User: The target is the putative D-alanine-poly(phosphoribitol) ligase, subunit 2 (modular protein), from Nitrospirota, or possibly one domain of it.

Target sequence: MRTAQETALAKHITEWVKRGRSTNGVDVPDFSEDTDLIAAGILDSRGFIEMMLEVEQQTGNRIDLNDIDPSEFTTIKGLCRCAMSQASPC

Starting antibody Fv: VH: DVQLVESGGGLVQPGGSRKLSCSASGFTDRYSEMHWVRQAPEKGLEWVAYIFTIPPLIYYADTVKGRFTISRDDPKNTLFLQMTSLRSEDTAMYYCVRILLSYDYKYYVFWGQGTTLTVSS VL: DIVMTQATSSVPVTPGESVSISCRSSKSVINFNGLSDLYWFLQRPGQSPQLLIYRASNLQSGVPDRFSGSGSGTAFTLTISRLEAEDVGVYYCMQNHHTRLTFGAGTKLELK

Co-folded model of the target and the binder:
Amino acid sequence: MRTAQETALAKHITEWVKRGRSTNGVDVPDFSEDTDLIAAGILDSRGFIEMMLEVEQQTGNRIDLNDIDPSEFTTIKGLCRCAMSQASPC
Amino acid sequence: DVQLVESGGGLVQPGGSRKLSCSASGFTDRYSEMHWVRQAPEKGLEWVAYIFTIPPLIYYADTVKGRFTISRDDPKNTLFLQMTSLRSEDTAMYYCVRILLSYDYKYYVFWGQGTTLTVSS
Amino acid sequence: DIVMTQATSSVPVTPGESVSISCRSSKSVINFNGLSDLYWFLQRPGQSPQLLIYRASNLQSGVPDRFSGSGSGTAFTLTISRLEAEDVGVYYCMQNHHTRLTFGAGTKLELK
């Protein structure tokens, strides 16, 4: 079950990615919070780190991704779920 | 004090195999980009391979794809380059390079001292 | 692959002068956040490369402020004001846009 905070965070991060690509003149392909941003070529590894830092800044939480399946956090939905959890991995 | 130390170089016959290691110390980053970069004698820098810690992404230069394998051992903070089917053009100084991004969006780049691989009859 | 071009291979220099080194990329290296993924390194004889400038114009900590970088997208310049003898060596530009890094061929600064 998703919280309202998790949903709002996912919306914020989605717009953050879209704004970044739009600002540099790159066409923004359609994607959703369920899109694997790495596999789809929307973010590279550096863009993914910057997205992680934005999520941590918005939530005030440090994200611990050790021992988490990469497929659970290469989507905006999955990453935001990890960030909102204080006691367990996504 | 952070440090990267490469090892495992030396003389190898064409067609042979070799595994390079890069030991890291003093790093406390949660994620980093780790690269192998080589420099042939009297030549420029050539990127070889890349591994990112999280997500775990791996890429190779076309010149080494299918012959080289990058890997890491996170508990030992060690990066590896397994090389097979070696050719004379693989003769170079091999550098381990670690790239970090801080919370203030500053990049830090660290180079080791290099280890020399010579592929010769 | 993005090809990085440093058109000048060698520049004879005299301490005290200002020197500029050019680098061009075959494609834009602007990241999704509007910054250029362009880096400048100095390799002194017998040493590993040293980072001078990250993301086109940002001076790395500990690097003297006589070094500066400029440019965006596909065309970049490293400038050294009041060059010192210790600044000789080979200067490389590098892009790390997306999944592959590439280096320019290098520009050697050497004393006249």
């Amino acid at each position: 079950m998703r919280t309202a905070q998790e949903t709002a965070l996912a919306k914020h991060i989605t717009e953050w990615v879209k704004r970044g690509r739009s600002t540099n003149g790159v066409d923004v392909p359609d994607f959703s919070e369920d899109t694997d941003l790495i596999a789809a070529g929307i973010l590279d590894s550096r863009g993914f780190i910057e997205m992680m830092l934005e999520v941590e800044q918005q939530t005030g939480n440090r994200i611990d991704l050790n021992d988490i399946d990469p497929s659970e956090f290469t989507t905006i939905k999955g990453l935001c779920r990890c960030a909102m959890s204080q006691a367990s991995p996504c | 004090d952070v440090q990267l130390v490469e090892s495992g170089g030396g003389l190898v016959q064409p067609g042979g195999s070799r595994k390079l290691s890069c030991s890291a110390s003093g790093f406390t980053d949660r994620y980093s980009e780790m690269h192998w970069v080589r420099q042939a004698p009297e030549k420029g820098l050539e990127w070889v391979a890349y591994i990112f810690t999280i997500p775990p992404l791996i890429y190779y230069a076309d010149t080494v794809k299918g012959r080289f394998t990058i890997s890491r051992d996170d508990p030992k903070n060690t990066l590896f380059l397994q090389m097979t089917s070696l050719r004379s053009e693989d003769t170079a100084m091999y550098y381990c390079v670690r790239i970090l991004l801080s919370y203030d969006y500053k990049y830090y780049v660290f180079w080791g001292q290099g280890t020399t691989l010579t592929v010769s009859s | 692959d993005i090809v990085m071009t440093q058109a000048t291979s060698s520049v004879p220099v005299t301490p005290g002068e200002s020197v500029s080194i050019s680098c061009r990329s075959s494609k834009s290296v602007i990241n999704f956040n509007g910054l250029s993924d362009l880096y400048w390194f100095l390799q002194r004889p017998g040493q590993s490369p040293q980072l001078l400038i990250y993301r086109a114009s940002n001076l790395q900590s500990g690097v003297p402020d006589r070094f500066s970088g400029s440019g965006s997208g596909t065309a970049f310049t490293l400038t050294i004001s009041r060059l010192e003898a210790e600044d000789v060596g080979v200067y490389y530009c590098m892009q790390n846009h997306h999944t592959r890094l590439t280096f320019g061929a290098g520009t050697k600064l050497e004393l006249k």

Reply: All structures and effects of sequence changes discussed here are computational predictions, not measurements.

User: Numbering each chain sequentially, with H: for heavy, L: for light and no prefix for the target, how would binding shift with I to V at position L:30, in CDR-L1?

Reply: The starting design cannot be placed reliably on the target, so L:I30 has no clear partners. Predicted binding barely shifts, and the mutant's placement is just as uncertain. The starting design remains the parent.

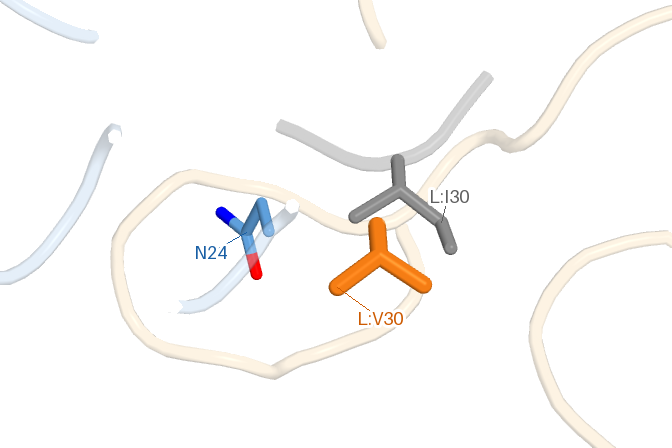
I to V at position L:30 near target N24, with the old side chain gray, the new one orange and target residues blue. Dashes in these pictures mark polar contacts in a single prediction; a bond that most other predictions lack is treated as absent in the text.

User: Does binding survive H to Y at position L:98, in CDR-L3?

Reply: L:H98 also lacks dependable contacts. Predicted binding stays about level, and the larger ring brings no settled orientation. The parent is unchanged.

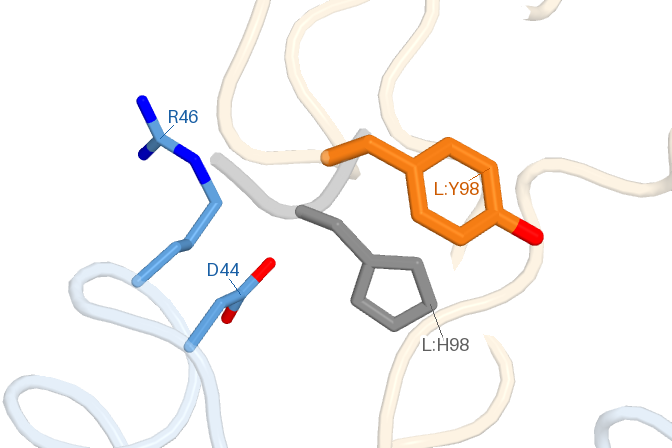
H to Y at position L:98, with target D44 and R46.

User: How would Y to E at position H:107, in CDR-H3, change the interaction?

Reply: What H:Y107 touches is unclear. The replacement is predicted to strengthen the interaction. H:E107 forms a salt bridge with R46, on a target helix, and this charge pairing probably helps anchor the antibody in a way neutral tyrosine cannot. This mutant becomes the parent.

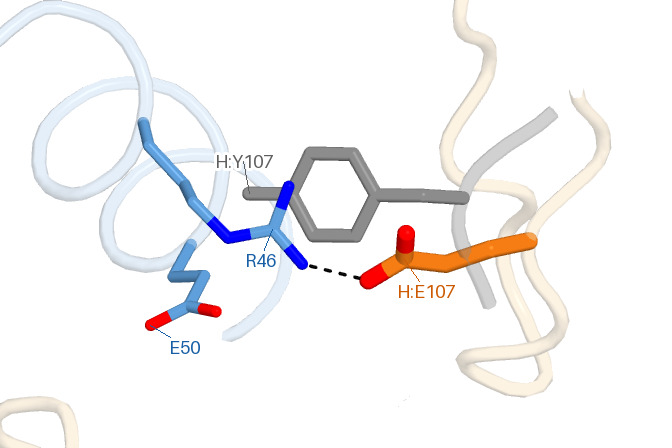
Y to E at position H:107, with target R46 and E50.

User: In CDR-L1, L:F32 rests against W16, G20 and L43. Is it true that F to Y at position L:32 would impair recognition?

Reply: No, predicted recognition stays steady. Tyrosine keeps those contacts and adds R21 and G47, but hydrogen bonds from H:E33 to S45 and from L:N33 to E50 disappear. Gains and losses may cancel, and the parent stays.

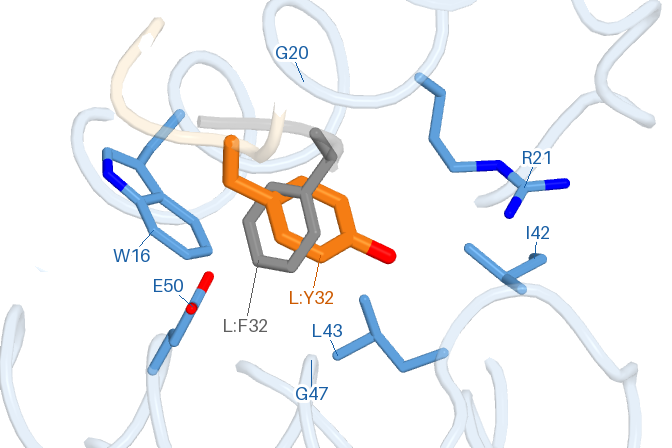
F to Y at position L:32, with target W16, G20, R21, I42, L43, G47 and E50.

User: Now pair F to Y at position L:32 with N to S at position L:33, where the asparagine hydrogen-bonds to E50. Does this mutant bind less well than the parent?

Reply: No, it is predicted to bind better. Both new residues hydrogen-bond to E50 through their backbones, and L:Y32 also bonds to the backbone of I42. Since tyrosine alone makes little difference, serine appears to matter, at least beside it, perhaps because a smaller side chain lets the loop settle closer. Both replacements carry forward.

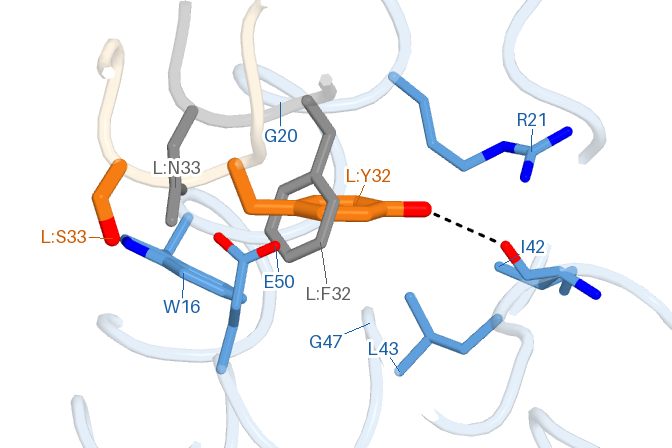
F to Y at position L:32 and N to S at position L:33, with target W16, G20, R21, I42, L43, G47 and E50.

User: How would binding shift with P to L at position H:55, P to R at position H:56 and Y to V at position L:32?

Reply: In CDR-H2, H:P55 lies against I38, F48 and T74, while H:P56 only grazes P70. L:Y32 has the hydrogen bonds just described and packs broadly, including on W16 and L43. Predicted binding strengthens greatly.

H:L55 sits against I38, S45 and F48, and H:R56 contacts P70 and hydrogen-bonds to the backbone of I68. L:V32 packs on L43 and D44, with a backbone hydrogen bond to R21. Removing adjacent prolines may free CDR-H2 to fit the surface, but no replacement can be credited individually. All three enter the parent.

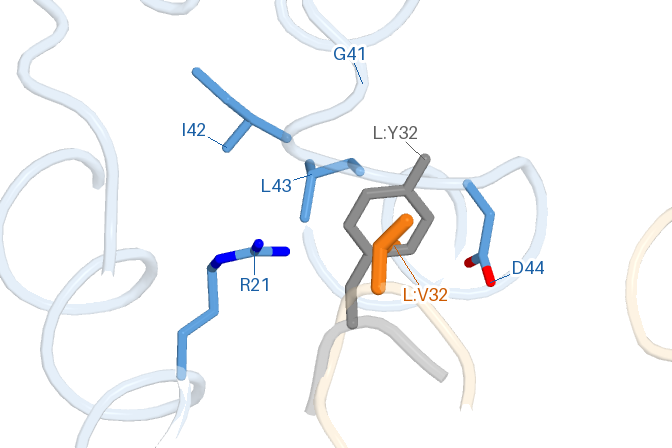
Y to V at position L:32, with the old binder laid onto the new pose and target R21, G41, I42, L43 and D44.

User: Does binding survive Y to H at position H:31, Y to P at position H:50 and Y to L at position H:103?

Reply: H:Y31, in CDR-H1, packs against I49, M52, L53 and E56 and hydrogen-bonds to E56 and the I63 backbone. H:Y50, in CDR-H2, brushes S45. H:Y103, in CDR-H3, lies on L53 and Q57 and also bonds to E56. Predicted binding weakens sharply.

H:H31 keeps only M52 and L53, H:P50 has no lasting contact, and H:L103 hardly reaches the target. Tyrosine's ring and hydroxyl probably suit this mixed hydrophobic and acidic surface, though proline could also distort the binder. The parent stays.

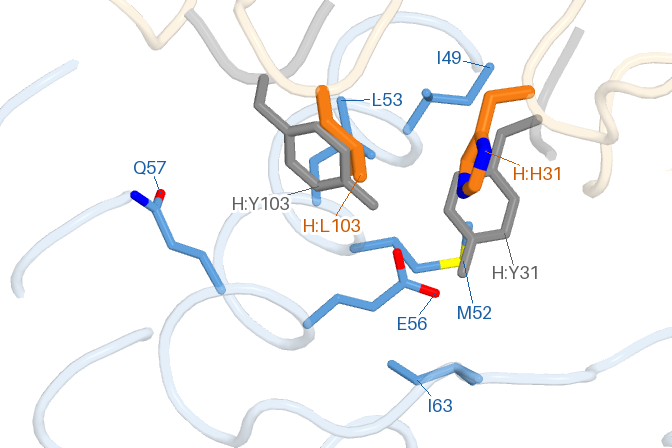
Y to H at position H:31 and Y to L at position H:103, with target I49, M52, L53, E56, Q57 and I63.

User: In CDR-H3, H:L101 packs against R46 and I49, and H:S102 skims L53. How would L to F at position H:101 plus S to L at position H:102 change the interaction?

Reply: They are predicted to weaken it. The new residues keep the same partners, but H:Y31 loses I49, H:Y103 loses L53, and H:E107 comes close to the like-charged E50. The pair may displace its neighbors. Neither replacement is kept.

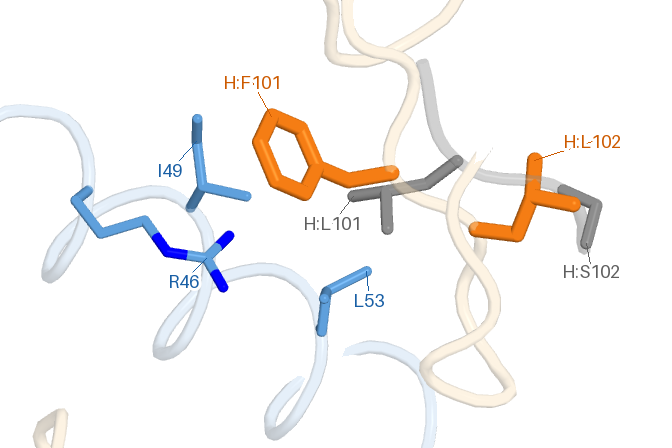
L to F at position H:101 and S to L at position H:102, with the old binder laid onto the new pose and target R46, I49 and L53.

User: Consider L to G at position H:101, L to V at position L:35 and N to D at position L:96. Would they impair recognition?

Reply: In the parent, H:L101 covers R46 and I49, L:L35 in CDR-L1 touches N24, and L:N96 in CDR-L3 makes a backbone hydrogen bond to R46. Yes, predicted recognition is badly impaired.

Glycine scarcely contacts R46, valine loses N24, and H:R30 and H:Y103 lose their bonds to E56. L:D96 gains a salt bridge with R46, which apparently cannot offset these losses, though the individual effects are unresolved. The parent stays.

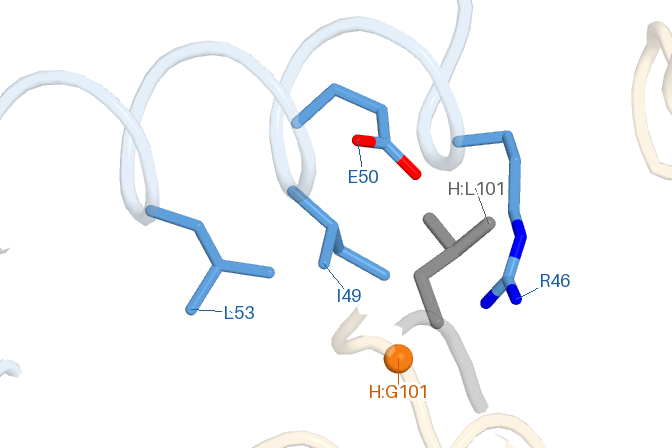
L to G at position H:101, with target R46, I49, E50 and L53.

User: H:L57, in CDR-H2, makes no consistent target contact. Does the mutant with L to E at position H:57 bind less well?

Reply: Yes, far less well in the prediction. Glutamate merely brushes S45, while H:E33 loses S45 and I49 and H:L101 loses its packing on R46. Direct contacts at H:57 do not explain the drop. The leucine may support the loop's shape, or an unpaired charge may be costly here. Leucine is retained.

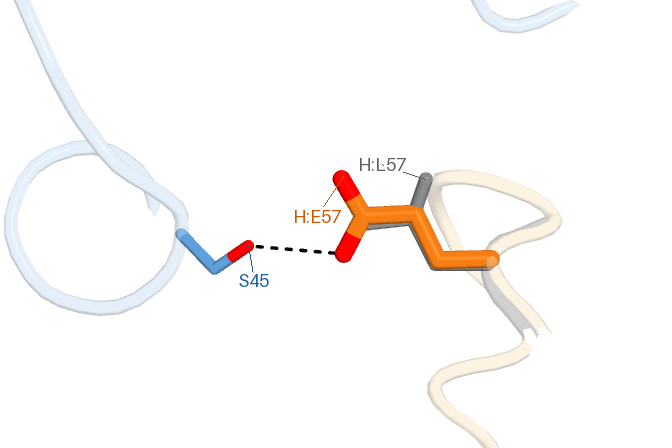
L to E at position H:57, with target S45.

User: How would binding shift with only L to F at position H:101, replacing the leucine on R46 and I49?

Reply: It would probably not shift. Phenylalanine packs on R46 and E50, though L:Y39 loses its hydrogen bond to R46. The ring seems to fit, so the earlier double mutant's decline likely comes from leucine at H:102 or from the combination. The parent stays.

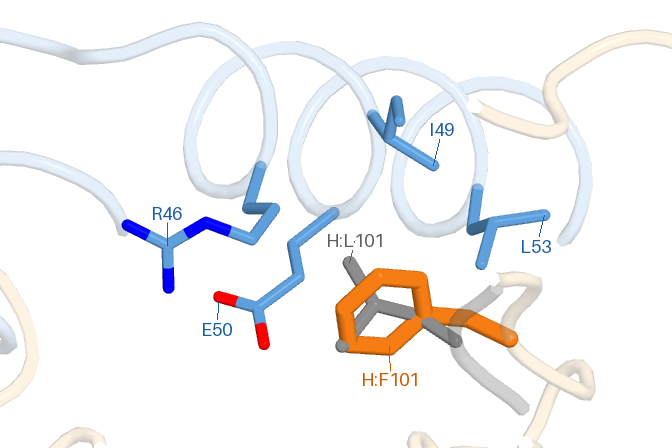
L to F at position H:101, with target R46, I49, E50 and L53.

User: Does binding survive S to W at position H:102, where serine has only glancing contact with L53?

Reply: Yes, it is predicted to stay intact. Tryptophan just grazes L53 and R62. H:Y105 loses W16, L53 and E54, while new hydrogen bonds, including H:Y50 to S45, may compensate. Bulk alone therefore seems tolerable at H:102, but the parent keeps serine.

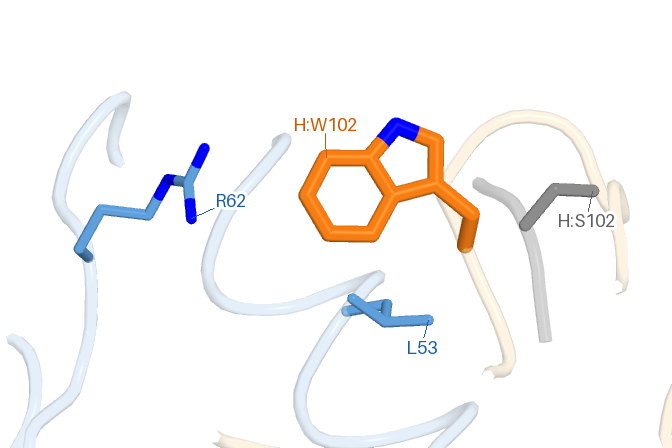
S to W at position H:102, with target L53 and R62.

User: How would L to M at position H:101 change the interaction, given leucine's contacts with R46 and I49?

Reply: It likely wouldn't change it. Methionine lies against E50 and L53 instead, suggesting that various sizable hydrophobic side chains can cover this stretch of helix. The parent is unchanged.

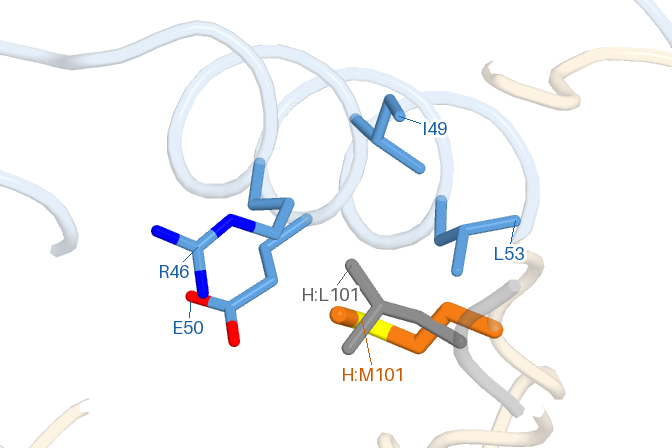
L to M at position H:101, with target R46, I49, E50 and L53.

User: Is it true that R to W at position H:30, E to Y at position H:33 and R to S at position L:55 would impair recognition?

Reply: In CDR-H1, H:R30 forms a salt bridge with E56, bonds to the I63 backbone and packs on R62 despite their like charges. H:E33 hydrogen-bonds to S45 and touches I49. L:R55, in CDR-L2, pairs with E50 near R46. It is true: predicted recognition suffers severely.

H:W30 has no stable contact, H:Y33 packs on R46 and I49 without the S45 bond, and L:S55 only brushes R46. Losing the salt bridges to the target's acidic residues is a plausible cause, but the replacements cannot be separated. None is kept.

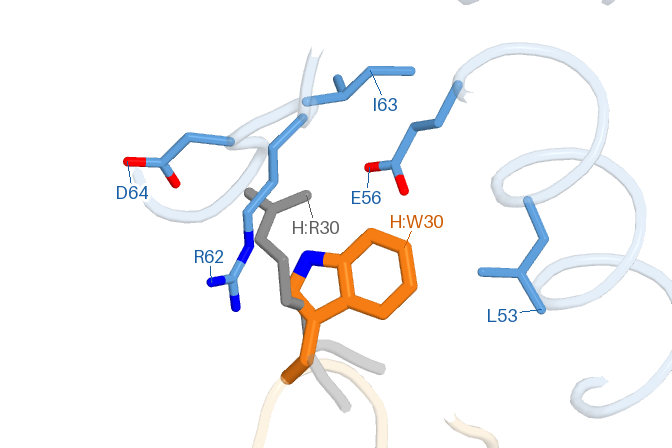
R to W at position H:30, with target L53, E56, R62, I63 and D64.

User: L:D37, in CDR-L1, forms a salt bridge with R46 and sits near the like-charged D44. Does the mutant with D to E at position L:37 bind less well?

Reply: No, it is predicted to bind about as well. Glutamate keeps both the salt bridge and the proximity to D44, so either acid's length seems acceptable. The parent stays.

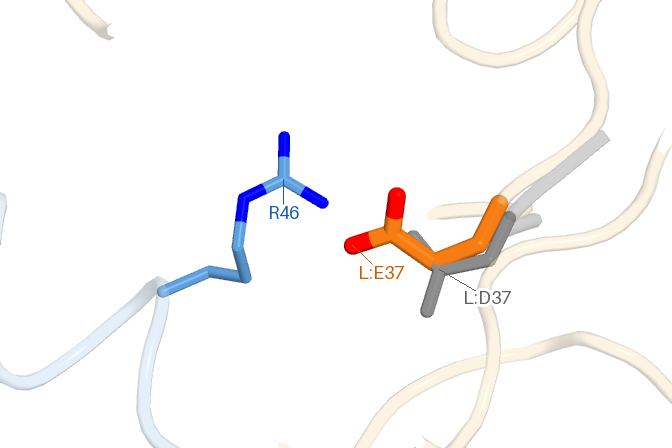
D to E at position L:37, with target R46.

User: How would binding shift with L to R at position H:101, again replacing the leucine against R46 and I49?

Reply: It would likely weaken. Arginine keeps that packing and gains a salt bridge with E50, but puts a positive charge beside R46. Since uncharged phenylalanine and methionine are tolerated, repulsion or partial burial of the charge probably outweighs the gain. Leucine stays.

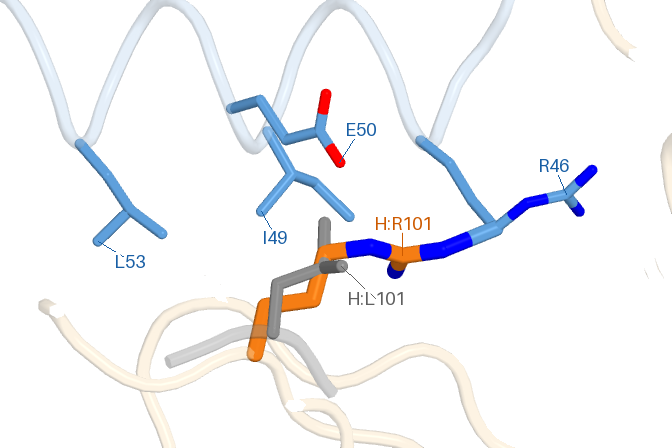
L to R at position H:101, with target R46, I49, E50 and L53.

User: Which design comes out best, and what does this target want from a binder?

Reply: The best is the current parent, which differs from the start by having H:L55, H:R56, H:E107, L:V32 and L:S33. Its predicted binding is far better, and its modelled interface is confident.

Final sequence: VH: DVQLVESGGGLVQPGGSRKLSCSASGFTDRYSEMHWVRQAPEKGLEWVAYIFTILRLIYYADTVKGRFTISRDDPKNTLFLQMTSLRSEDTAMYYCVRILLSYDYKEYVFWGQGTTLTVSS VL: DIVMTQATSSVPVTPGESVSISCRSSKSVINVSGLSDLYWFLQRPGQSPQLLIYRASNLQSGVPDRFSGSGSGTAFTLTISRLEAEDVGVYYCMQNHHTRLTFGAGTKLELK

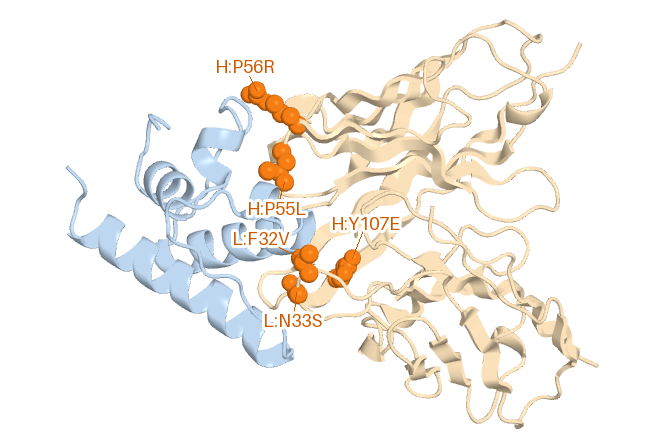
The whole final complex, with the target pale blue, the binder pale orange and side chains that differ from the start as orange spheres.

The predictions favor complementary charges along the helical surface from S45 to Q57. R46 takes acidic partners, H:E107 and either D or E at L:37, plus hydrogen bonds from L:Y39 and the L:N96 backbone. E50 and E56 pair with L:R55 and H:R30, and H:E33 bonds to S45.

They also favor covering I49, M52 and L53. Tyrosines at H:31, H:103 and H:105 combine packing with hydrogen bonds to E56 or E54, while H:101 accepts L, F or M. In CDR-H2, hydrophobic H:F52, H:I54 and H:L55 cover a patch including F48, I49 and F73, and H:R56 reaches the I68 backbone. Small residues at L:32 and L:33 make backbone hydrogen bonds to R21 and N24.

The predictions disfavor arginine at H:101 and glutamate at H:57. Combined replacements that remove the interface tyrosines, strip the salt bridges to E50 and E56, or shrink H:101 and L:35 also fare poorly, although the cost of each position alone remains uncertain.